# Designing an Antibody Against a Bacterial Carrier Domain-Containing Protein

Target, carrier domain-containing protein (Bacteria): MKEKILNILKDIRPEFDFTASLNFIEDGMLDSFDIVTLVSELEDNFDVLIDGEDVIPENFDSIESIMNIIQKSKK

Starting antibody, heavy chain (HC) then light chain (LC), each numbered sequentially from its first residue: VH: QVQLVESGPALVKPTQTLTLTCSFSGFSFSSKRLVVSWIRQPPGKALEWLALITSSDLEIYSSSLKTRLTISKDTSKSQVVLTMTNMDPVDTATYYCARHGRPPGSKRPHLVLWGRGTLVTVSS VL: QPVLTQPPSASGTPGQRVTISCSGSSSVIGALRGSWYQQVPGTAPKLLIYGNDYRPSGVPDRFSGSKSATSASLAISGLQSEDEADYYCAAYGTDIDDLLVFGGGTKLTVL

Here is the predicted structure of the unmutated complex.
């Protein structure tokens, strides 16, 4: 799971090392549209539907947050 | 070739609900990366982003207007629909639909294609 | 809610270079994707500059963009009468509910 998430993040923002950050949003590594793109890629790669109410920056600011939102969105 | 066309009423009375349709052609609606936004522009004023919808039905709304907006799509008709409740004269604007896309040499999406816009006047 | 500030107007004569500024907080400007839109009166906006200084096909190379810590700039060299239009900078925000922010627009007049 973690390695797939890192590959998706690398495709979205190849200029950043997401393993070196504790908060992607505070570190300026993802903007609002990056989150929209990330949600789409996570839904496709993990076969989940992420609730629109869960599409907030706090749920995508770290690998752990992303893993939690994927688990929450499983059918 | 590729185009977006807005349609809807030119005149709406205060408190009524506005329904706008964005019809598009020349690109696949089933694309995993299709993202369409609505933007409005009051006469002589700045552009204001309202909402977007993705091909997977992710719906995102402007914080100031989210209680009044609903965005949806109809893939069989190649349409995106915006509904805005409780219209007021301050909502008088030209309403645009626009497609997000990645122009050549960019991995980042931008508003690469705009409809012509439709003027909606809200008047008692 | 993030704000992008532009001068309300700018002017120049044919052949001149004109610069239009777009300023905001350093967090907004630092996150800018460097988008500029041109709107000829009575028409829809069109993408003019992206990725700070790239141009879509059909946009003349006399249009260029740049960015600093607190501002972005659109420059138009060799000003022509058809450049008379409104110009908007845009940025993606850091909050999903304020996803796309436009500047207030600059009306360019060619004298």
């Amino acid at each position: 799971m973690k390695e797939k998430i890192l590959n998706i993040l690398k495709d979205i923002r190849p200029e950043f090392d997401f393993t070196a950050s504790l908060n992607f949003i505070e570190d300026g590594m993802l903007d609002s549209f990056d989150i929209v793109t990330l949600v789409s890629e996570l839904e496709d790669n993990f076969d989940v539907l992420i609730d629109g109410e869960d599409v907030i920056p706090e749920n995508f600011d770290s690998i752990e947050s992303i893993m939690n939102i994927i688990q929450k969105s499983k059918k | 070739q590729v185009q977006l066309v807005e349609s809807g009423p030119a005149l709406v009375k205060p408190t009524q609900t506005l329904t706008l349709t964005c019809s598009f052609s020349g690109f696949s609606f089933s694309s995993k990366r299709l993202v369409v936004s609505w933007i409005r522009q009051p006469p002589g004023k700045a552009l204001e982003w309202l909402a977007l919808i993705t091909s997977s039905d992710l719906e995102i709304y402007s914080s100031s207007l989210k209680t009044r907006l609903t965005i949806s799509k109809d893939t069989s008709k190649s349409q995106v629909v915006l509904t805005m409740t409780n219209m007021d004269p301050v909502d008088t604007a030209t309403y645009y639909c626009a497609r997000h896309g990645r122009p050549p040499g960019s991995k980042r999406p931008h508003l690469v294609l705009w409809g012509r816009g439709t003027l909606v006047t809200v008047s008692s | 809610q993030p704000v992008l500030t532009q001068p309300p107007s700018a002017s120049g004569t044919p052949g001149q270079r004109v610069t239009i500024s777009c300023s905001g907080s350093s967090s907004v400007i630092g996150a800018l994707r460097g988008s500029w839109y041109q709107q000829v009166p009575g028409t829809a906006p069109k993408l003019l500059i992206y990725g700070n200084d790239y141009r879509p096909s059909g946009v003349p190379d006399r249009f260029s963009g740049s960015k600093s810590a607190t501002s972005a700039s659109l420059a138009i060299s060799g000003l022509q009468s058809e450049d008379e239009a409104d110009y908007y900078c845009a940025a993606y925000g850091t909050d999903i509910d304020d996803l796309l922010v436009f500047g207030g627009g600059t009306k360019l007049t060619v004298l």

Every structure and outcome below was computed by models, and none of it should be taken as laboratory evidence.

## CDR-L1 beside target Gly28

The first round tested one mutation, LC Ala31Lys. Ala31 sat in CDR-L1 and made no lasting contact with the target. The change was expected to leave affinity about the same, so the starting antibody remained the best design so far. Lys31 now lay against target Gly28, and HC Arg33 also rested against target Glu41. Glycine has no side-chain charge for lysine to pair with, which may be why the added contact brought so little.

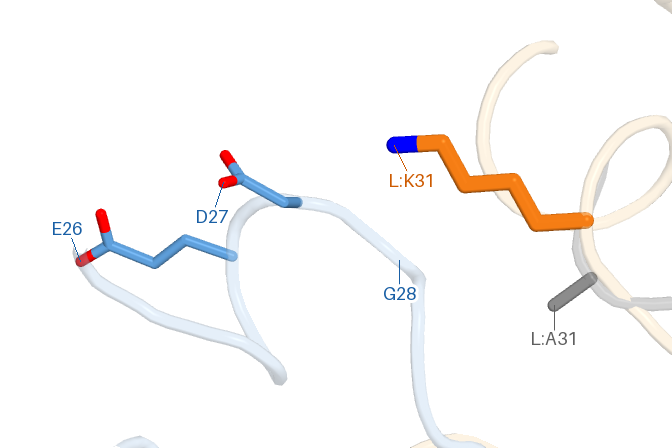
Close-up of LC Ala31Lys near target Glu26, Asp27 and Gly28, with the old side chain in gray, the new one in orange and target residues in blue. These views use one predicted model apiece and draw its polar contacts as dashes; only those that persist from model to model count as bonds in the text.

## CDR-H2, CDR-H3 and CDR-L3 around target Phe33

The second round combined HC Leu58Asn, HC Arg108Gln, LC Tyr92Ile and LC Ile96Leu. Leu58 had rested against target Val36, Val39 and Val55. Arg108 had formed salt bridges with target Asp31 and Asp34, though it also sat near the like-charged Arg13. Tyr92 had covered target Asp31 and Phe33, and Ile96 had touched target Ser32, Ile35 and Val55. Together the mutations were expected to reduce affinity, and the set was dropped. The model could not place this variant reliably, so there were no new contacts to read. Losing the charge of Arg108 and the nonpolar surface of Leu58 may both have hurt, but the round could not separate the four changes.

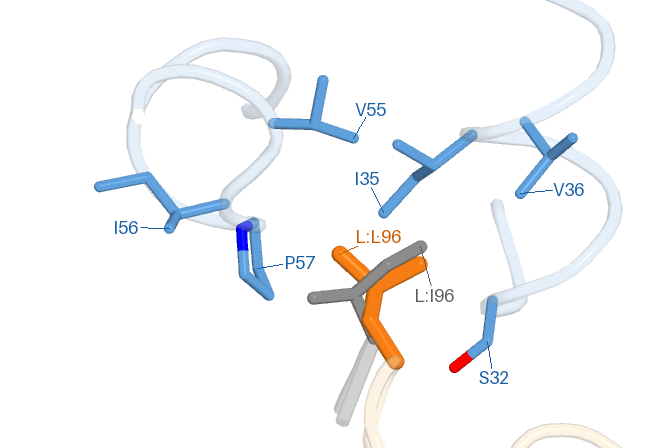
Close-up of LC Ile96Leu with target Ser32, Ile35, Val36, Val55, Ile56 and Pro57.

The third round brought together HC Val35Phe, HC Arg102Ser, HC Pro109Leu and LC Asp95Gln. Val35 and Pro109 both rested against target Phe33, Arg102 lightly touched target Thr37, and Asp95 brushed target Ser32. No clear shift in affinity was expected, and the starting antibody stayed in place. Phe35 reached target Phe33, Val36 and Ser40, while Leu109 kept its contact with Phe33. Ser102 lost the light touch on Thr37, and Gln95 still brushed Ser32. The larger Phe35 may have offset small losses elsewhere, though the grouping leaves that open.

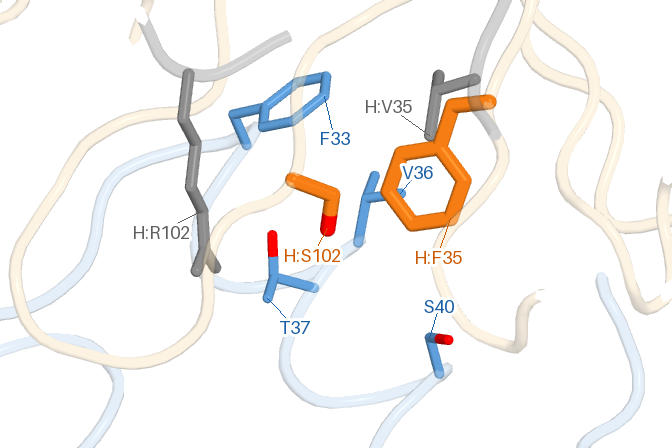
Close-up of HC Val35Phe and HC Arg102Ser with target Phe33, Val36, Thr37 and Ser40.

## CDR-L3 at target Ile35 and Val55

The fourth round changed only LC Ile96Pro. In the best design so far, Ile96 lay against target Ser32, Ile35 and Val55. The mutation was expected to enhance affinity by a large margin, and it was carried forward. Pro96 kept Ile35 and Val55, gave up Ser32 and gained target Pro57, which LC Asp95 now also touched. HC Leu58 lost its contact with Val55. Both side chains are nonpolar, so the contacts alone do not explain so large a gain; proline's stiffness is one possible reason.

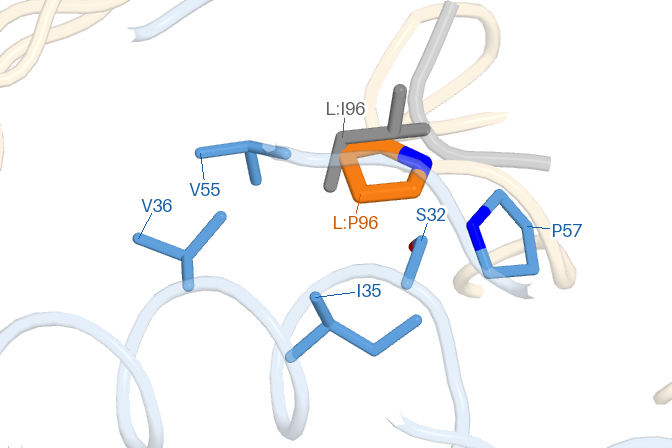
Close-up of LC Ile96Pro with target Ser32, Ile35, Val36, Val55 and Pro57.

## CDR-H1 and the loops facing target Glu41 and Phe33

The fifth round joined HC Arg33Leu, HC Pro109Val, LC Tyr92Trp and LC Thr94Leu. Arg33 had made a salt bridge with target Glu41, and Pro109 had rested against target Phe33. Tyr92 had covered target Asp31 and Phe33, while Thr94 had lightly touched target Ile25, Ser32, Ile35 and Pro57. A large loss of affinity was expected, and the set was set aside. Once more the variant had no dependable placement, so its contacts could not be described. Leucine cannot replace arginine's charge opposite Glu41, a likely but unproven part of the loss.

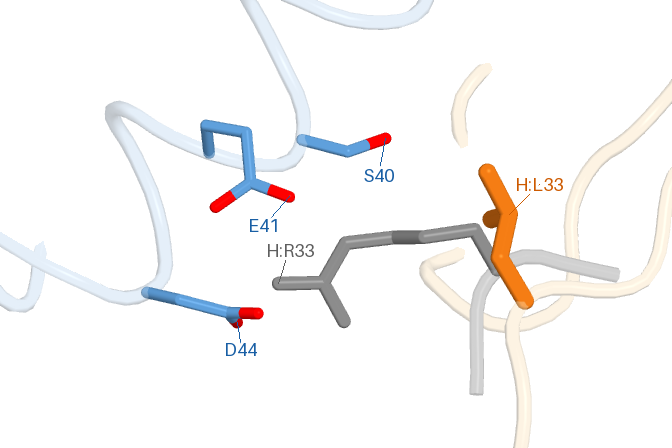
Close-up of HC Arg33Leu, laid onto the earlier design's pose, with target Ser40, Glu41 and Asp44.

The sixth round introduced HC Pro103Leu, HC Lys107Ser, HC Pro109Asn and LC Asp97Ser. Pro103 and Asp97 had no lasting contact with the target, Lys107 brushed target Pro14, and Pro109 lay against target Phe33. As a group, these mutations were expected to enhance affinity, and all four were kept. Ser107 lightly touched target Ile12 and Arg13, Asn109 stayed against Phe33, and positions 103 and 97 remained out of contact. Removing lysine's positive charge near Arg13 may have helped, but no single change can take the credit.

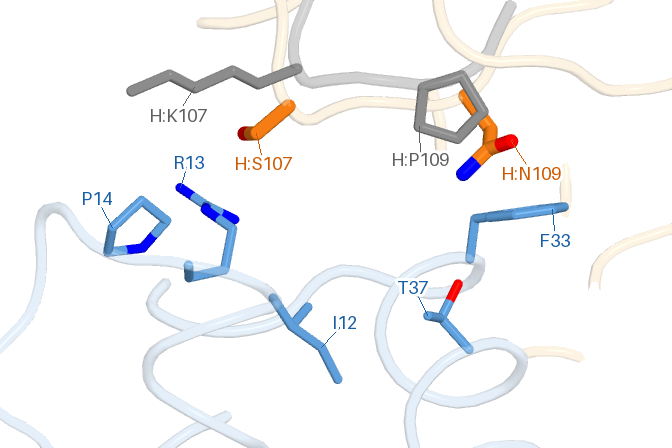
Close-up of HC Pro109Asn and HC Lys107Ser with target Ile12, Arg13, Pro14, Phe33 and Thr37.

The seventh round tested HC Asn109Met alone, replacing the asparagine that rested against target Phe33. It was expected to reduce affinity, so Asn109 stayed. Met109 still lay against Phe33. Nearby, the HC Ser107 side chain gained a hydrogen bond to the backbone of target Ile12, while HC Arg33 lost a salt bridge with target Asp44. Since the contact at position 109 survived, it does not explain the decline.

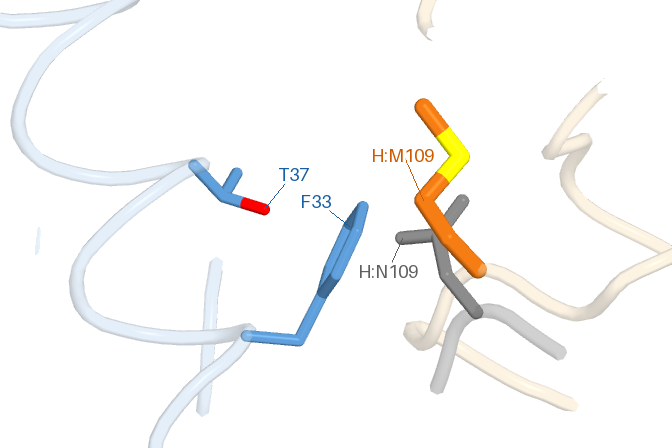
Close-up of HC Asn109Met with target Phe33 and Thr37.

## The CDR-L3 backbone at target Ser32

The eighth round was LC Gly93Leu. The backbone of Gly93 made hydrogen bonds to target Ser32, reaching both its backbone and its side chain. Affinity was expected to stay about level, and the best design so far was unchanged. Leu93 preserved both kinds of bond, although HC Arg108 no longer rested against target Arg13 and LC Arg33 no longer sat close to that like charge. Because the bonds came from the binder's backbone, they could plausibly survive a change of side chain.

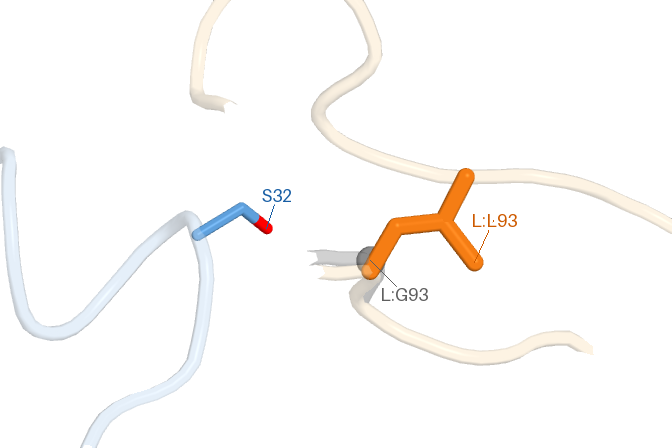
Close-up of LC Gly93Leu with target Ser32.

## CDR-H3 between target Arg13 and Asp31

The ninth round paired HC Ser31Thr with HC Arg108Asp. Ser31 had no lasting contact. Arg108 formed a salt bridge with target Asp31, but it also lay against target Arg13, a like charge. The pair was expected to enhance affinity, and both mutations were carried forward. Asp108 now formed a salt bridge with Arg13 while sitting near the like-charged Asp31, and Thr31 remained out of contact. HC Ser107 gained a hydrogen bond to Arg13; HC Arg33 touched target Thr37 but lost its bond with Asp44. Swapping repulsion at Arg13 for attraction is a plausible reason, though the two mutations were not tested apart.

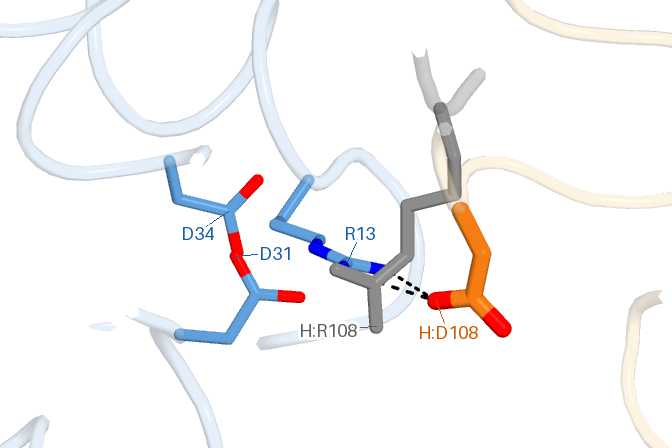
Close-up of HC Arg108Asp with target Arg13, Asp31 and Asp34.

## The aromatic contact with target Phe33 and its neighbors

The tenth round was HC His100Thr, at a CDR-H3 histidine resting against target Phe33. A loss of affinity was expected, and His100 was retained. Thr100 still touched Phe33, and LC Arg33 gained a salt bridge with target Asp34. However, HC Leu58 lost target Val36, and the side chains of HC Arg102 and HC Ser107 lost hydrogen bonds to the backbone of target Ile12 and to target Arg13, respectively. Threonine has no aromatic ring to set against Phe33, which may account for part of the drop.

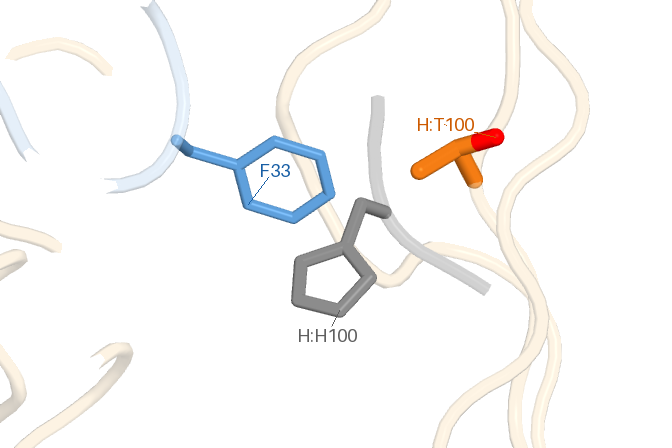
Close-up of HC His100Thr with target Phe33.

The eleventh round tried LC Thr94Ser, where Thr94 rested against target Ile25. Affinity was expected to hold roughly steady, so nothing was carried forward. Ser94 lightly touched target Ile25, Ser32, Ile35 and Pro57. LC Arg33 gained contact with target Arg13, while HC Arg33 lost Thr37. Serine is only slightly smaller than threonine and equally polar, which fits the small effect.

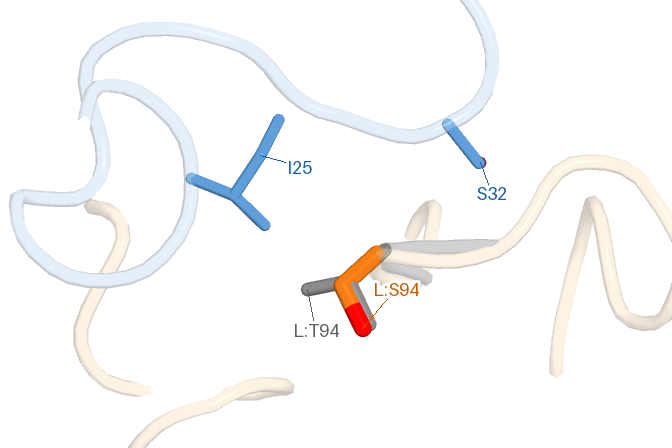
Close-up of LC Thr94Ser with target Ile25 and Ser32.

## CDR-H2 over target Val36 and Val39

The twelfth round was HC Leu58Arg. Leu58 lay against target Val36 and Val39. The switch was expected to make little difference to affinity, and Leu58 stayed. Arg58 instead formed a salt bridge with target Glu43 and a side-chain hydrogen bond to the backbone of target Ile50. LC Pro96 picked up Val36, while HC Ile60 lost Val55. The new charge pairing may have made up for the lost nonpolar contact.

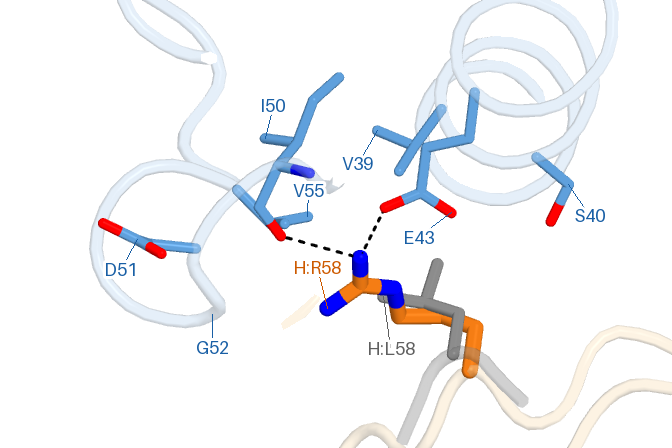
Close-up of HC Leu58Arg with target Val39, Ser40, Glu43, Ile50, Asp51, Gly52 and Val55.

## HC Arg33 and LC Pro96

The thirteenth round combined HC Arg33Gly, HC Ser107Asn, HC Val112Gln and LC Pro96Leu. Arg33 held salt bridges with target Asp11 and Glu41 and also touched Thr37. Ser107 hydrogen-bonded to target Arg13 and Glu15, Val112 had no lasting contact, and Pro96 lay against target Ile35 and Val55. Affinity was expected to fall sharply, and the set was rejected. Gly33 only brushed target Ser40, and Asn107 only grazed Asp11, Ile12 and Asp34. Leu96 spread over Ser32, Ile35, Val55, Ile56 and Pro57. Glycine cannot supply arginine's charge, a probable contributor that this round could not isolate.

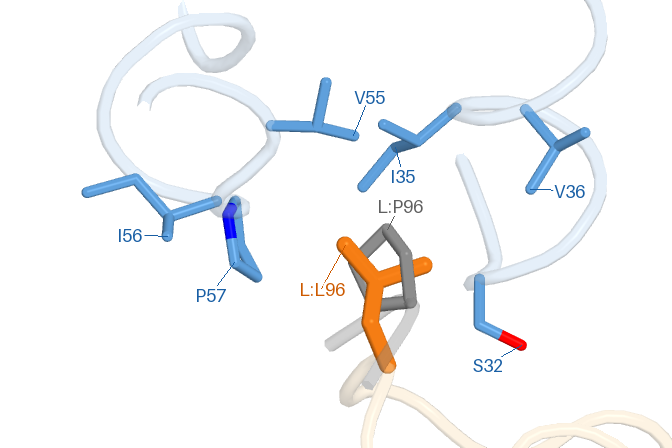
Close-up of LC Pro96Leu, from the combined variant, with target Ser32, Ile35, Val36, Val55, Ile56 and Pro57.

The fourteenth round tested LC Pro96Leu by itself, against the same Pro96 contacts with target Ile35 and Val55. On its own it was still expected to reduce affinity, though less severely, and Pro96 stayed. Leu96 added Ile56 and Pro57, and HC Leu58 gained Val55. In exchange, HC Leu52 lost Val36, HC Ile60 lost Val55 and LC Asp95 lost Pro57. The bulkier leucine may have disturbed these neighbors.

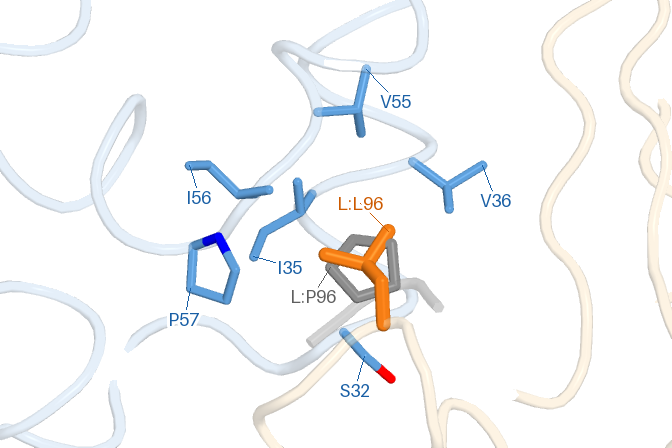
Close-up of LC Pro96Leu, tested alone, with target Ser32, Ile35, Val36, Val55, Ile56 and Pro57.

## CDR-H3 and CDR-L1 together

The fifteenth round paired HC His100Thr with LC Ala31Lys. His100 rested against target Phe33, and Ala31 brushed target Gly28. The pair was expected to reduce affinity and was not adopted. Thr100 kept Phe33 and Lys31 lay more firmly against Gly28, but HC Arg102 and HC Ser107 again lost their hydrogen bonds to Ile12 and Arg13. The missing aromatic ring remains a reasonable explanation, and Lys31 did not visibly compensate.

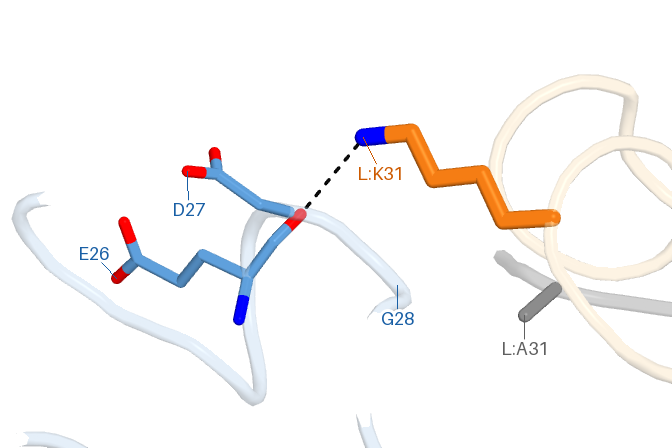
Close-up of LC Ala31Lys with target Glu26, Asp27 and Gly28.

The sixteenth round joined HC Ser107Gln and HC Asp108Tyr. Ser107 hydrogen-bonded to target Arg13 and Glu15; Asp108 bridged to Arg13 but sat near the like-charged Asp31. Affinity was expected to be essentially unchanged, so the earlier residues stayed. Gln107 merely brushed target Pro14 and Glu15, and Tyr108 had no lasting contact. Losing the attraction to Arg13 may have been balanced by relief from Asp31.

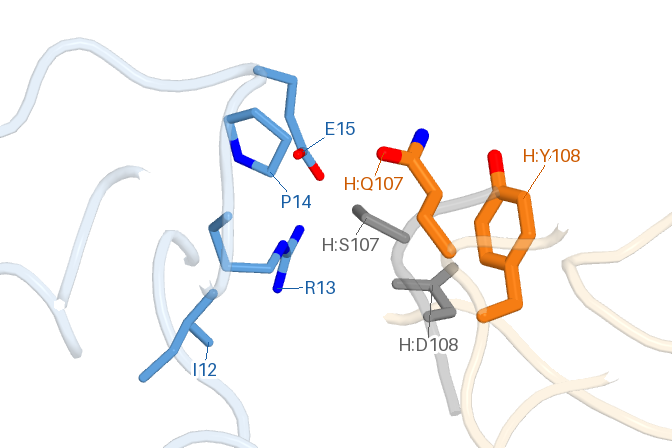
Close-up of HC Ser107Gln and HC Asp108Tyr with target Ile12, Arg13, Pro14 and Glu15.

The seventeenth round combined HC Ile60Pro, HC Asp108Tyr, LC Arg33Ser and LC Gly93Ser. Ile60 lay against target Val55, and Asp108 bridged to Arg13. The LC Arg33 side chain hydrogen-bonded to the backbone of target Gly28, despite sitting near Arg13, and the Gly93 backbone bonded to Ser32. A severe loss of affinity was expected, and none of the four was kept. Pro60 brushed Val36, Tyr108 brushed Arg13 and LC Ser33 brushed Asp31, while HC Leu52 lost Val36. Ser93 kept its backbone bonds, so suspicion falls more on the lost contacts at HC Ile60 and LC Arg33, without proof.

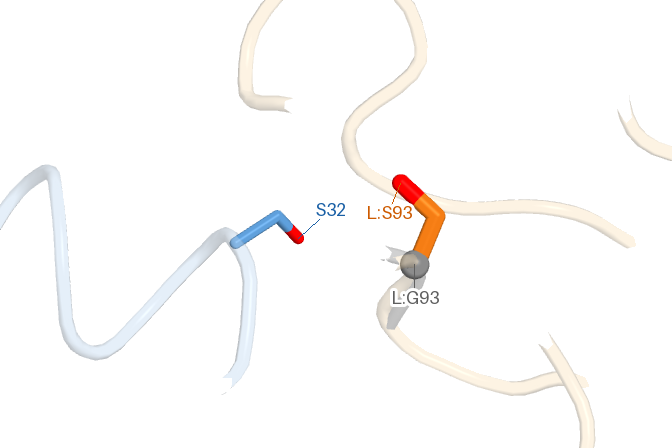
Close-up of LC Gly93Ser with target Ser32.

The best design overall was the one from the ninth round, predicted to bind far better than the starting antibody. It carries HC Ser31Thr, Pro103Leu, Lys107Ser, Arg108Asp and Pro109Asn, with LC Ile96Pro and Asp97Ser.

Final design (HC, then LC): VH: QVQLVESGPALVKPTQTLTLTCSFSGFSFSTKRLVVSWIRQPPGKALEWLALITSSDLEIYSSSLKTRLTISKDTSKSQVVLTMTNMDPVDTATYYCARHGRLPGSSDNHLVLWGRGTLVTVSS VL: QPVLTQPPSASGTPGQRVTISCSGSSSVIGALRGSWYQQVPGTAPKLLIYGNDYRPSGVPDRFSGSKSATSASLAISGLQSEDEADYYCAAYGTDPSDLLVFGGGTKLTVL

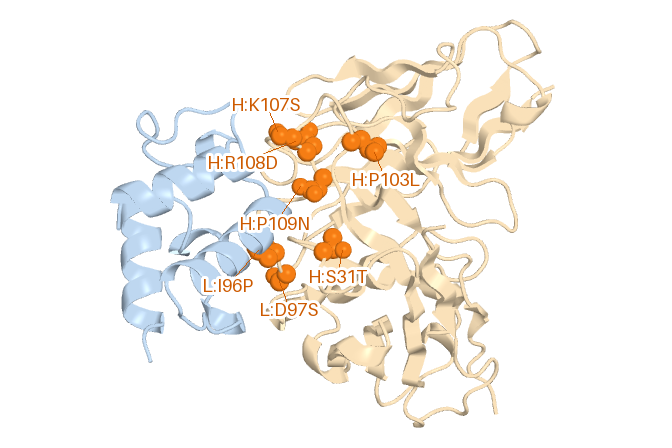
The whole final complex, with the target in pale blue, the binder in pale orange and side chains that differ from the start as orange spheres.

## What this target wants from a binder

The clearest preference in the predictions is for proline at LC 96, against target Ile35 and Val55. Isoleucine and leucine were both less favored there, even though leucine touched more of the target, so more contact is not automatically better.

At HC 33, the predictions favor an arginine facing the acidic Asp11 and Glu41. Leucine and glycine appeared only in groups that fared much worse, so this lesson is likely rather than isolated. Against target Phe33, histidine at HC 100 is favored over threonine, and asparagine at HC 109 over methionine, although the contacts do not explain the latter.

Near target Arg13, the favored design has a small polar serine at HC 107 and an acid at HC 108. That preference is soft, because glutamine and tyrosine together were predicted to do about as well. LC 93 should keep its backbone bonds to Ser32; its side chain seems to matter less. HC 58 accepted either leucine against the valines or arginine toward Glu43, and LC 94 accepted threonine or serine. Lysine at LC 31 offered no predicted benefit.

The predictions advise against giving up the arginine charge at HC 33 or the aromatic ring at HC 100, and against putting a bulkier leucine in place of LC Pro96. Replacing HC Ile60 and LC Arg33 together also looks risky, though their separate effects remain unknown.